Substitutions in a minibinder against an alphaproteobacterial cupin domain

Target, a cupin domain from Alphaproteobacteria: MRAADRSAIGSAESGLSEELLSPGLTGGFEMIRSVFAPGAESEGLRPARESEHGGVVISGTLILTIGARRFELGTGDSFQFAGQPYAWKNPGEIPTEVIWIVAPPVY

Starting minibinder: GLPTRVHESLDGYAVILVQLADKNGNLTSKISSKRIPKKDLKDGKSYRVKVPAKFPGEKEPRIINHLVTVKDGRISPREIQ

Backbone model:
Amino acid sequence: MRAADRSAIGSAESGLSEELLSPGLTGGFEMIRSVFAPGAESEGLRPARESEHGGVVISGTLILTIGARRFELGTGDSFQFAGQPYAWKNPGEIPTEVIWIVAPPVY
Amino acid sequence: GLPTRVHESLDGYAVILVQLADKNGNLTSKISSKRIPKKDLKDGKSYRVKVPAKFPGEKEPRIINHLVTVKDGRISPREIQ
Repeated sequence: MRAADRSAIGSAESGLSEELLSPGLTGGFEMIRSVFAPGAESEGLRPARESEHGGVVISGTLILTIGARRFELGTGDSFQFAGQPYAWKNPGEIPTEVIWIVAPPVY
Repeated sequence: GLPTRVHESLDGYAVILVQLADKNGNLTSKISSKRIPKKDLKDGKSYRVKVPAKFPGEKEPRIINHLVTVKDGRISPREIQ
């Protein structure tokens, strides 16, 4: 899939923008480009799901709380977790871009 | 029907995703979507959801209707007429 053909699947109101990077919907995982506006944060903990989450920070900084553990992730840092509630925050003054993978797709 | 999936956004939305086909019926990388706050979706209920989709080569978007069923915490879309 060409970058110009990406589908925006969420934007702006929460400070999170999501684009689907997966070229189709029949695969065993989804790839999302997640962009977090400066100061954006989740509304508390996101509930645990069976699917595995993983990703890499492309630019900026992301605070990721997984269960009771807090991680400050910078450019090039990666994460992977499953079965735990989580929360996110961009503590910085620039957008944070993350390539986020979920496997299998939640539904 | 066209391939359909639900994406759970990191900000609390269920996003109905539909993969569009070209005039020959071949699947493309074009994905149409509709966002629904998860707080609006109650377990044991079903919802009629309209997904606007601009198919390749068409001037106007079409509406693809889905029945979205919530059961045991799972959100499952099914294309309907």

All structures and outcomes here were predicted by modelling, and none was measured experimentally.

Round 1. After Leu10Ser and Ile31Tyr, the binder likely bound far more loosely than the starting parent sequence. Its Leu10 had sat in a loop among the target's hydrophobic Leu16, Phe36, Tyr86, Trp88 and Trp100, while its Ile31, in the third strand, lay against target Leu20 and Leu25. The variant could not be placed reliably on the target, so the loss could not be traced to particular contacts.

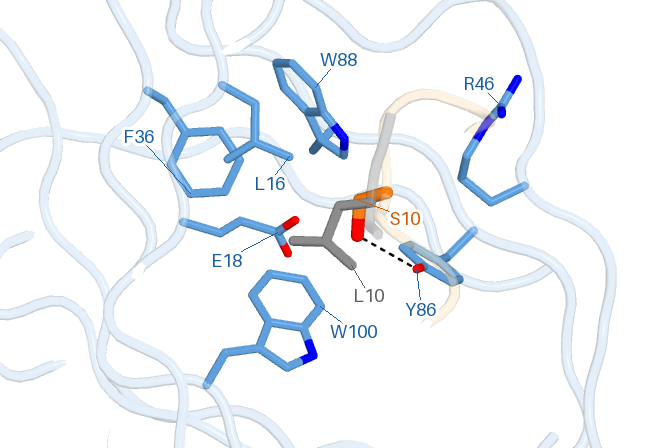
Leu10Ser near target Leu16, Phe36, Tyr86, Trp88 and Trp100, with the old side chain gray, the new one orange and target residues blue. Each close-up shows one of several predicted models, with close polar atoms joined by dashes; some don't hold up in repeat predictions, and the text doesn't count them.

Round 2. For predicted binding, Arg5Gln with Leu10Val was strongly detrimental. In the binder's first strand, Arg5 had hydrogen-bonded to the backbone of target Leu25 and Gly27, and the shorter glutamine kept only the Leu25 bond. Valine still touched target Tyr86 and Trp88 but lost the rest of leucine's hydrophobic neighbors. Either change could have been responsible.

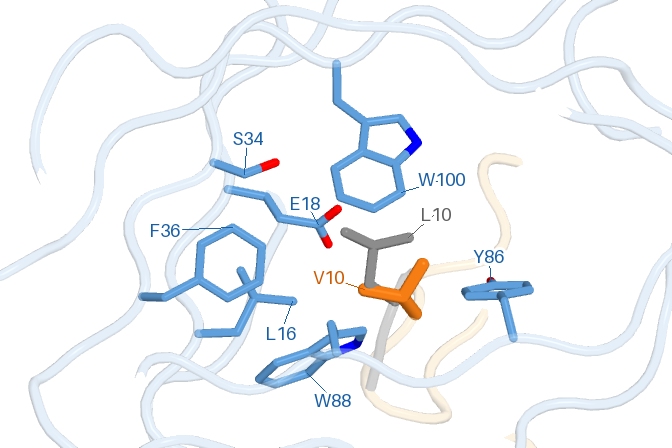
Leu10Val near target Leu16, Phe36, Tyr86, Trp88 and Trp100.

Round 3. The takeaway for Thr28Val with Arg74Met was that modelled binding deteriorated. Methionine, in the binder's sixth strand, settled against target Tyr107, which arginine had only grazed, while valine in the loop made no lasting contact. Elsewhere, binder Lys30 gained a salt bridge to target Asp5, but binder Gln19 lost its contact with target Gly24 and its hydrogen bond to the Leu25 backbone. Those indirect losses may have outweighed the gains.

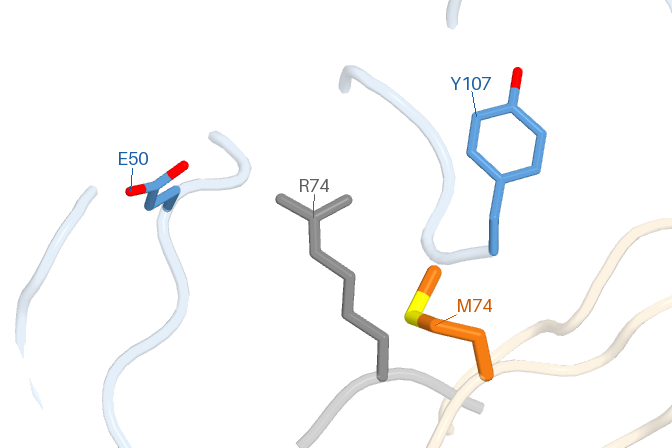
Arg74Met near target Glu50 and Tyr107.

Round 4. The Ser29Leu and Gly73Met variant's predicted affinity was much lower than that of the parent sequence. Both changes put larger hydrophobic groups into binder loops. Leucine kept serine's contact with target Met1 but lost Pro23, and methionine came to rest on target Tyr107. These small differences did not explain so large a drop.

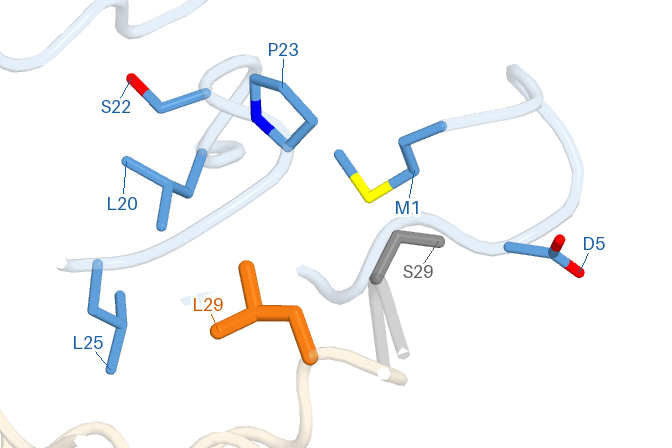
Ser29Leu near target Met1, Pro23 and Leu25.

Round 5. After Val6Phe and Leu10Ala, the binder likely bound about as before, and the parent sequence stayed. Phenylalanine in the first strand gave up valine's contact with target Tyr107. Alanine lost leucine's hydrophobic contacts, but its backbone kept a hydrogen bond to target Trp88 and added one to Glu18. Binder Asp11 also no longer sat near the like-charged target Glu18. The new bond and reduced repulsion may have compensated for the lost packing.

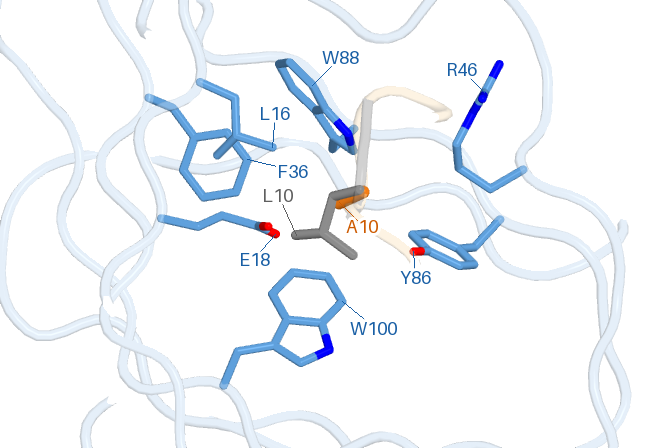
Leu10Ala near target Leu16, Glu18, Phe36 and Trp88.

Round 6. As far as computed binding went, Glu8Arg with Lys30Ser was roughly neutral, and neither was kept. Glu8, in the binder's first strand, had formed a salt bridge with target Arg49 and a hydrogen bond with Tyr107. Arginine lost both and put a positive charge beside Arg49, while the new loop serine had no steady partner. Binder Tyr13 gained contacts with target Gly10 and Ala12, possibly offsetting the losses.

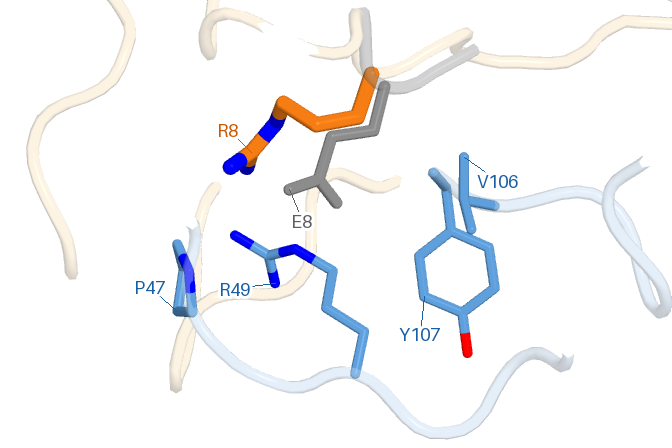
Glu8Arg near target Arg49, Val106 and Tyr107.

Round 7. With Ser9Tyr and Ser29Asn, predicted binding improved, and this became the parent sequence. Ser9, in the binder's first strand, had only brushed target Glu18. Tyrosine reached target His53 and Val102, and its backbone hydrogen-bonded to Arg46. Asparagine kept serine's contacts with target Met1 and Pro23. Meanwhile, binder Leu10 moved away from target Phe36 and Tyr86 toward Ile9, Gly10 and Ser11. The ring's added packing could have helped, but neither substitution was tested alone.

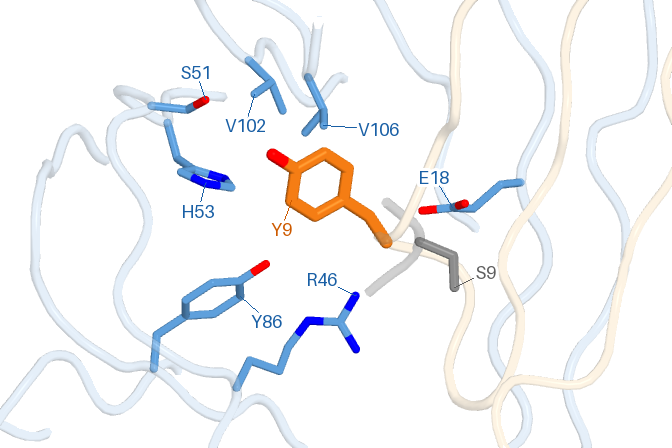
Ser9Tyr near target Glu18, Arg46, His53 and Val102.

Round 8. Modelled affinity for the Arg5Phe and Leu10Tyr variant was far below that of the new parent sequence. Phenylalanine lay against target Leu25, Pro105 and Tyr107, but its ring could not supply arginine's hydrogen bonds to the target backbone. Tyrosine ended up by target Arg46 and Pro47, away from leucine's neighbors, and binder His7 lost its hydrogen bond to target Glu30. The rings seemed to have disturbed the seating of the first strand and its loop.

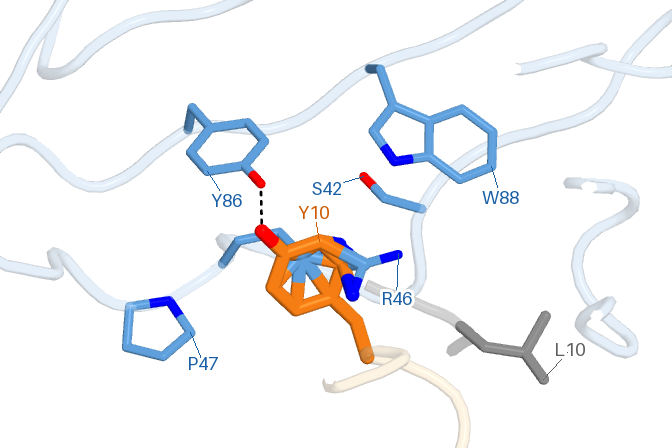
Leu10Tyr near target Arg46, Pro47, Tyr86 and Trp88, with the old binder laid onto the new pose.

Round 9. After Lys38Leu and Pro77Val, binding likely remained about the same, and the pair was dropped. Neither lysine nor leucine at binder loop position 38 made steady contact, and valine in the sixth strand only skimmed target Tyr107, as proline had. Binder Val6 gained a backbone hydrogen bond with target Val106, while binder Asn29 lost target Pro23.

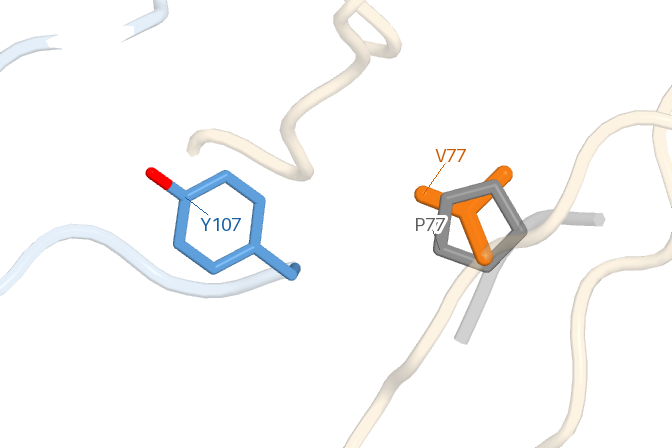
Pro77Val near target Tyr107.

Round 10. Tyr9Ser with Lys38Leu was predicted to be beneficial, and the variant became the parent sequence. Restoring serine gave up tyrosine's contacts with target Arg46, His53 and Val102, and Leu38 made only glancing contact with target Arg49 and Tyr107. The pose shifted, however, returning binder Leu10 to target Phe36 and binder Glu8 to target Val106. That reseating may have helped, as may removing a lysine that had been near the like-charged target Arg49 in the starting design. Still, Lys38Leu had brought no gain in round 9, so it could not take sole credit.

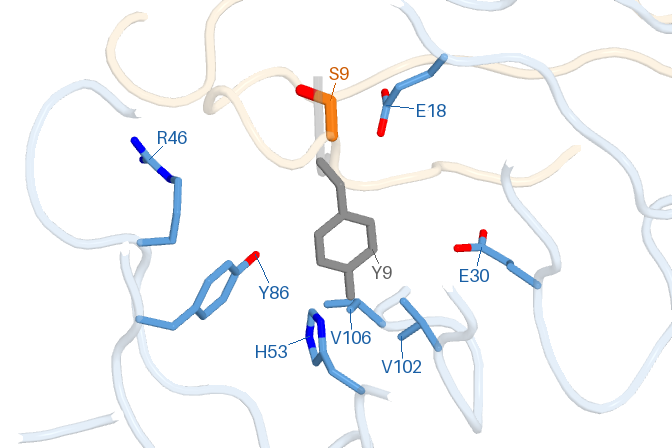
Tyr9Ser near target Glu18, Arg46, His53 and Val102.

Round 11. The takeaway for His7Ser with Glu8Tyr was a steep decline in predicted binding. Histidine in the binder's first strand had bridged target Glu18 and Glu30 through hydrogen bonds while resting against Ile9 and Ile32. The much smaller serine kept only the Glu30 bond. Tyrosine lay against target Arg49 and Tyr107 without glutamate's salt bridge or hydrogen bond. Stripping polar interactions from adjacent positions was a plausible cause.

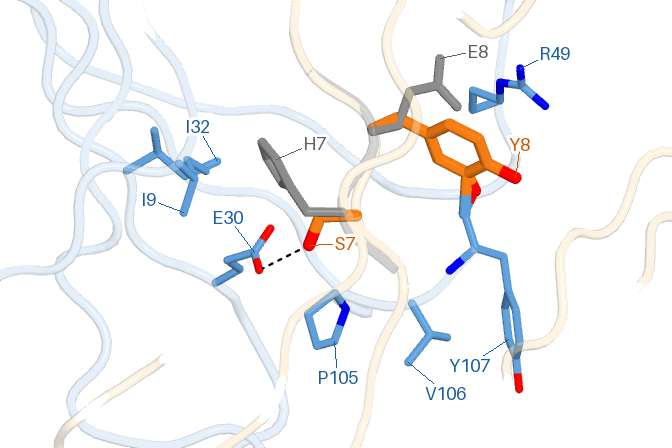
His7Ser and Glu8Tyr near target Ile9, Glu30, Ile32, Arg49 and Tyr107.

Round 12. The Leu38Gln and Arg74Lys variant's computed affinity was about level with that of the parent sequence, which was retained. Glutamine's amide added a hydrogen bond to target Tyr107, while lysine, like arginine, hardly met that residue. A bond at the rim may have gained little over bonding to water.

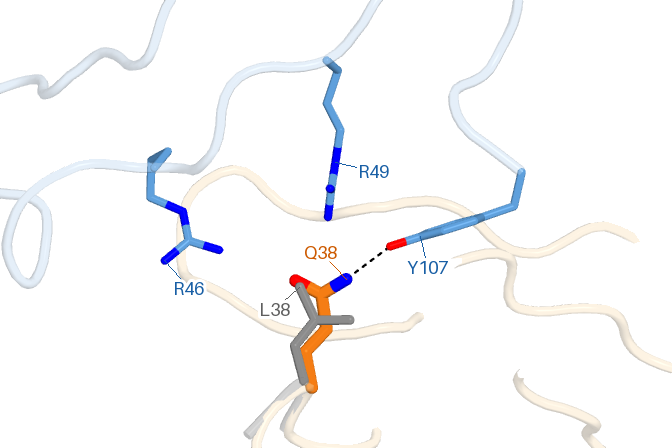
Leu38Gln near target Arg46, Arg49 and Tyr107.

Round 13. After Leu10Phe and Val15Thr, the binder likely bound much more weakly. Phenylalanine kept target Leu16, Trp100 and the backbone bond to Trp88, but traded packing against Phe36, Tyr86 and Trp88 for His53 and Val102. Threonine, in the binder's second strand, made firmer contact with target Ile9. The rigid ring may have fitted the pocket poorly despite being hydrophobic, although the threonine could also have contributed.

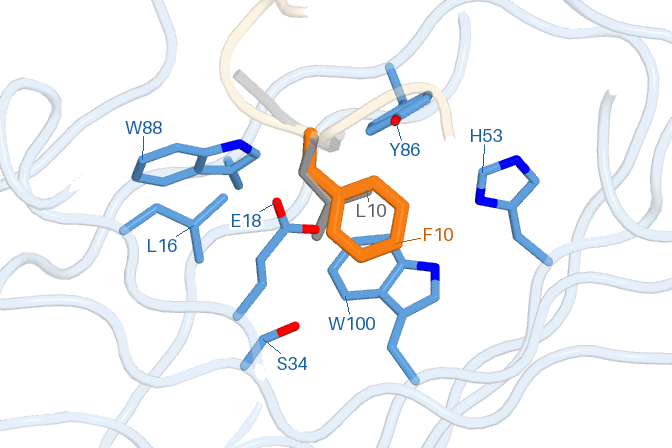
Leu10Phe near target Leu16, His53, Tyr86, Trp88 and Trp100.

Round 14. In terms of modelled binding, Glu8Pro with Leu17Tyr was highly detrimental. Proline kept only a contact with target Tyr107, and neighboring binder His7 lost target Ile9 and its bond to Glu18. Lacking a backbone NH, proline suits strands poorly and may have distorted this one. Tyrosine in the second strand kept leucine's contacts with target Ile9 and Leu25 and added Leu20, but its own effect was unclear.

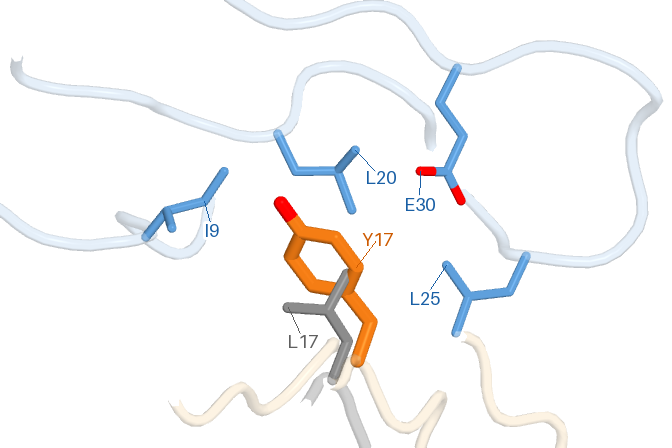
Leu17Tyr near target Ile9, Leu20, Leu25 and Glu30.

Round 15. With Glu8Trp and Asn29Ile, predicted binding deteriorated sharply. Tryptophan lay against target Arg49 and Tyr107 and made a backbone hydrogen bond to Arg49, but the salt bridge was gone. Isoleucine left target Met1 for Ser7, Leu20, Gly24 and Leu25. Binder His7 lost its bond to target Glu18, and binder Leu10 lost its packing against target Phe36 and Trp88, suggesting that the new contacts came at the expense of the central fit.

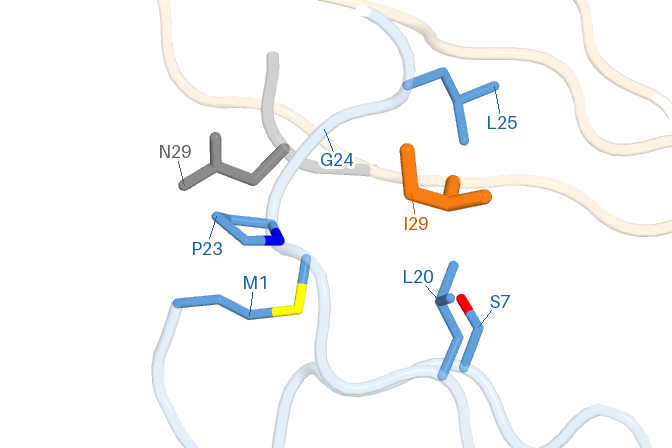
Asn29Ile near target Met1, Ser7, Leu20, Gly24 and Leu25, with the old binder laid onto the new pose.

Round 16. The Leu10Val and Ile75Lys variant's expected affinity was much lower than that of the parent sequence. Valine, shorter and branched near the backbone, kept target Tyr86, Trp88 and Trp100 but missed Leu16 and Phe36. Lysine in the sixth strand lost isoleucine's hydrophobic contact with target Tyr107. The result echoed round 2, though valine again had a partner substitution.

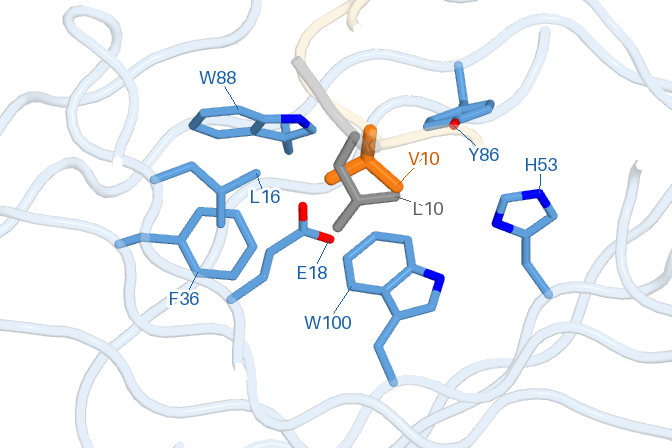
Leu10Val near target Leu16, Phe36, Tyr86, Trp88 and Trp100.

The best design came from round 10. It differed from the start only by Ser29Asn and Lys38Leu and was predicted to bind far better, although its confidently modelled contacts were too similar to the starting ones to explain why.

Final minibinder: GLPTRVHESLDGYAVILVQLADKNGNLTNKISSKRIPLKDLKDGKSYRVKVPAKFPGEKEPRIINHLVTVKDGRISPREIQ

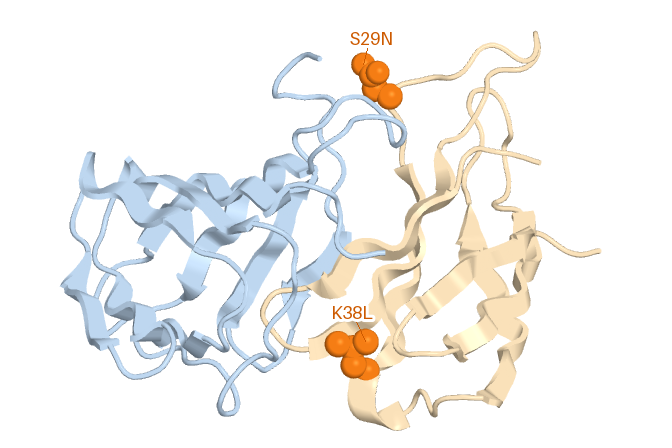
The final complex, with the target pale blue, the binder pale orange and side chains that differ from the start as orange spheres.

What this target wanted had to be inferred from paired substitutions. The predictions favored an interface carried by the binder's first strand and following loop: Arg5 donating hydrogen bonds to the target backbone at Leu25 and Gly27, His7 bridging target Glu18 and Glu30, and Glu8 meeting target Arg49 and Tyr107. Position 8 seemed to prefer a flexible polar side chain, since arginine was tolerated while tyrosine, tryptophan and proline appeared only in much poorer variants. At binder position 10, the models favored leucine in the pocket of target Leu16, Phe36, Tyr86, Trp88 and Trp100. Alanine was tolerated alongside Val6Phe, whereas variants with serine, valine or an aromatic ring fared badly.

Around that core, the predictions favored keeping hydrophobic binder Leu17 and Ile31 against target Leu25 and binder Ile75 against target Tyr107, with a small polar residue at binder position 29 and an uncharged one at 38. They argued against leucine or isoleucine at 29, and against adding bulk that displaced the binder's His7 or Leu10.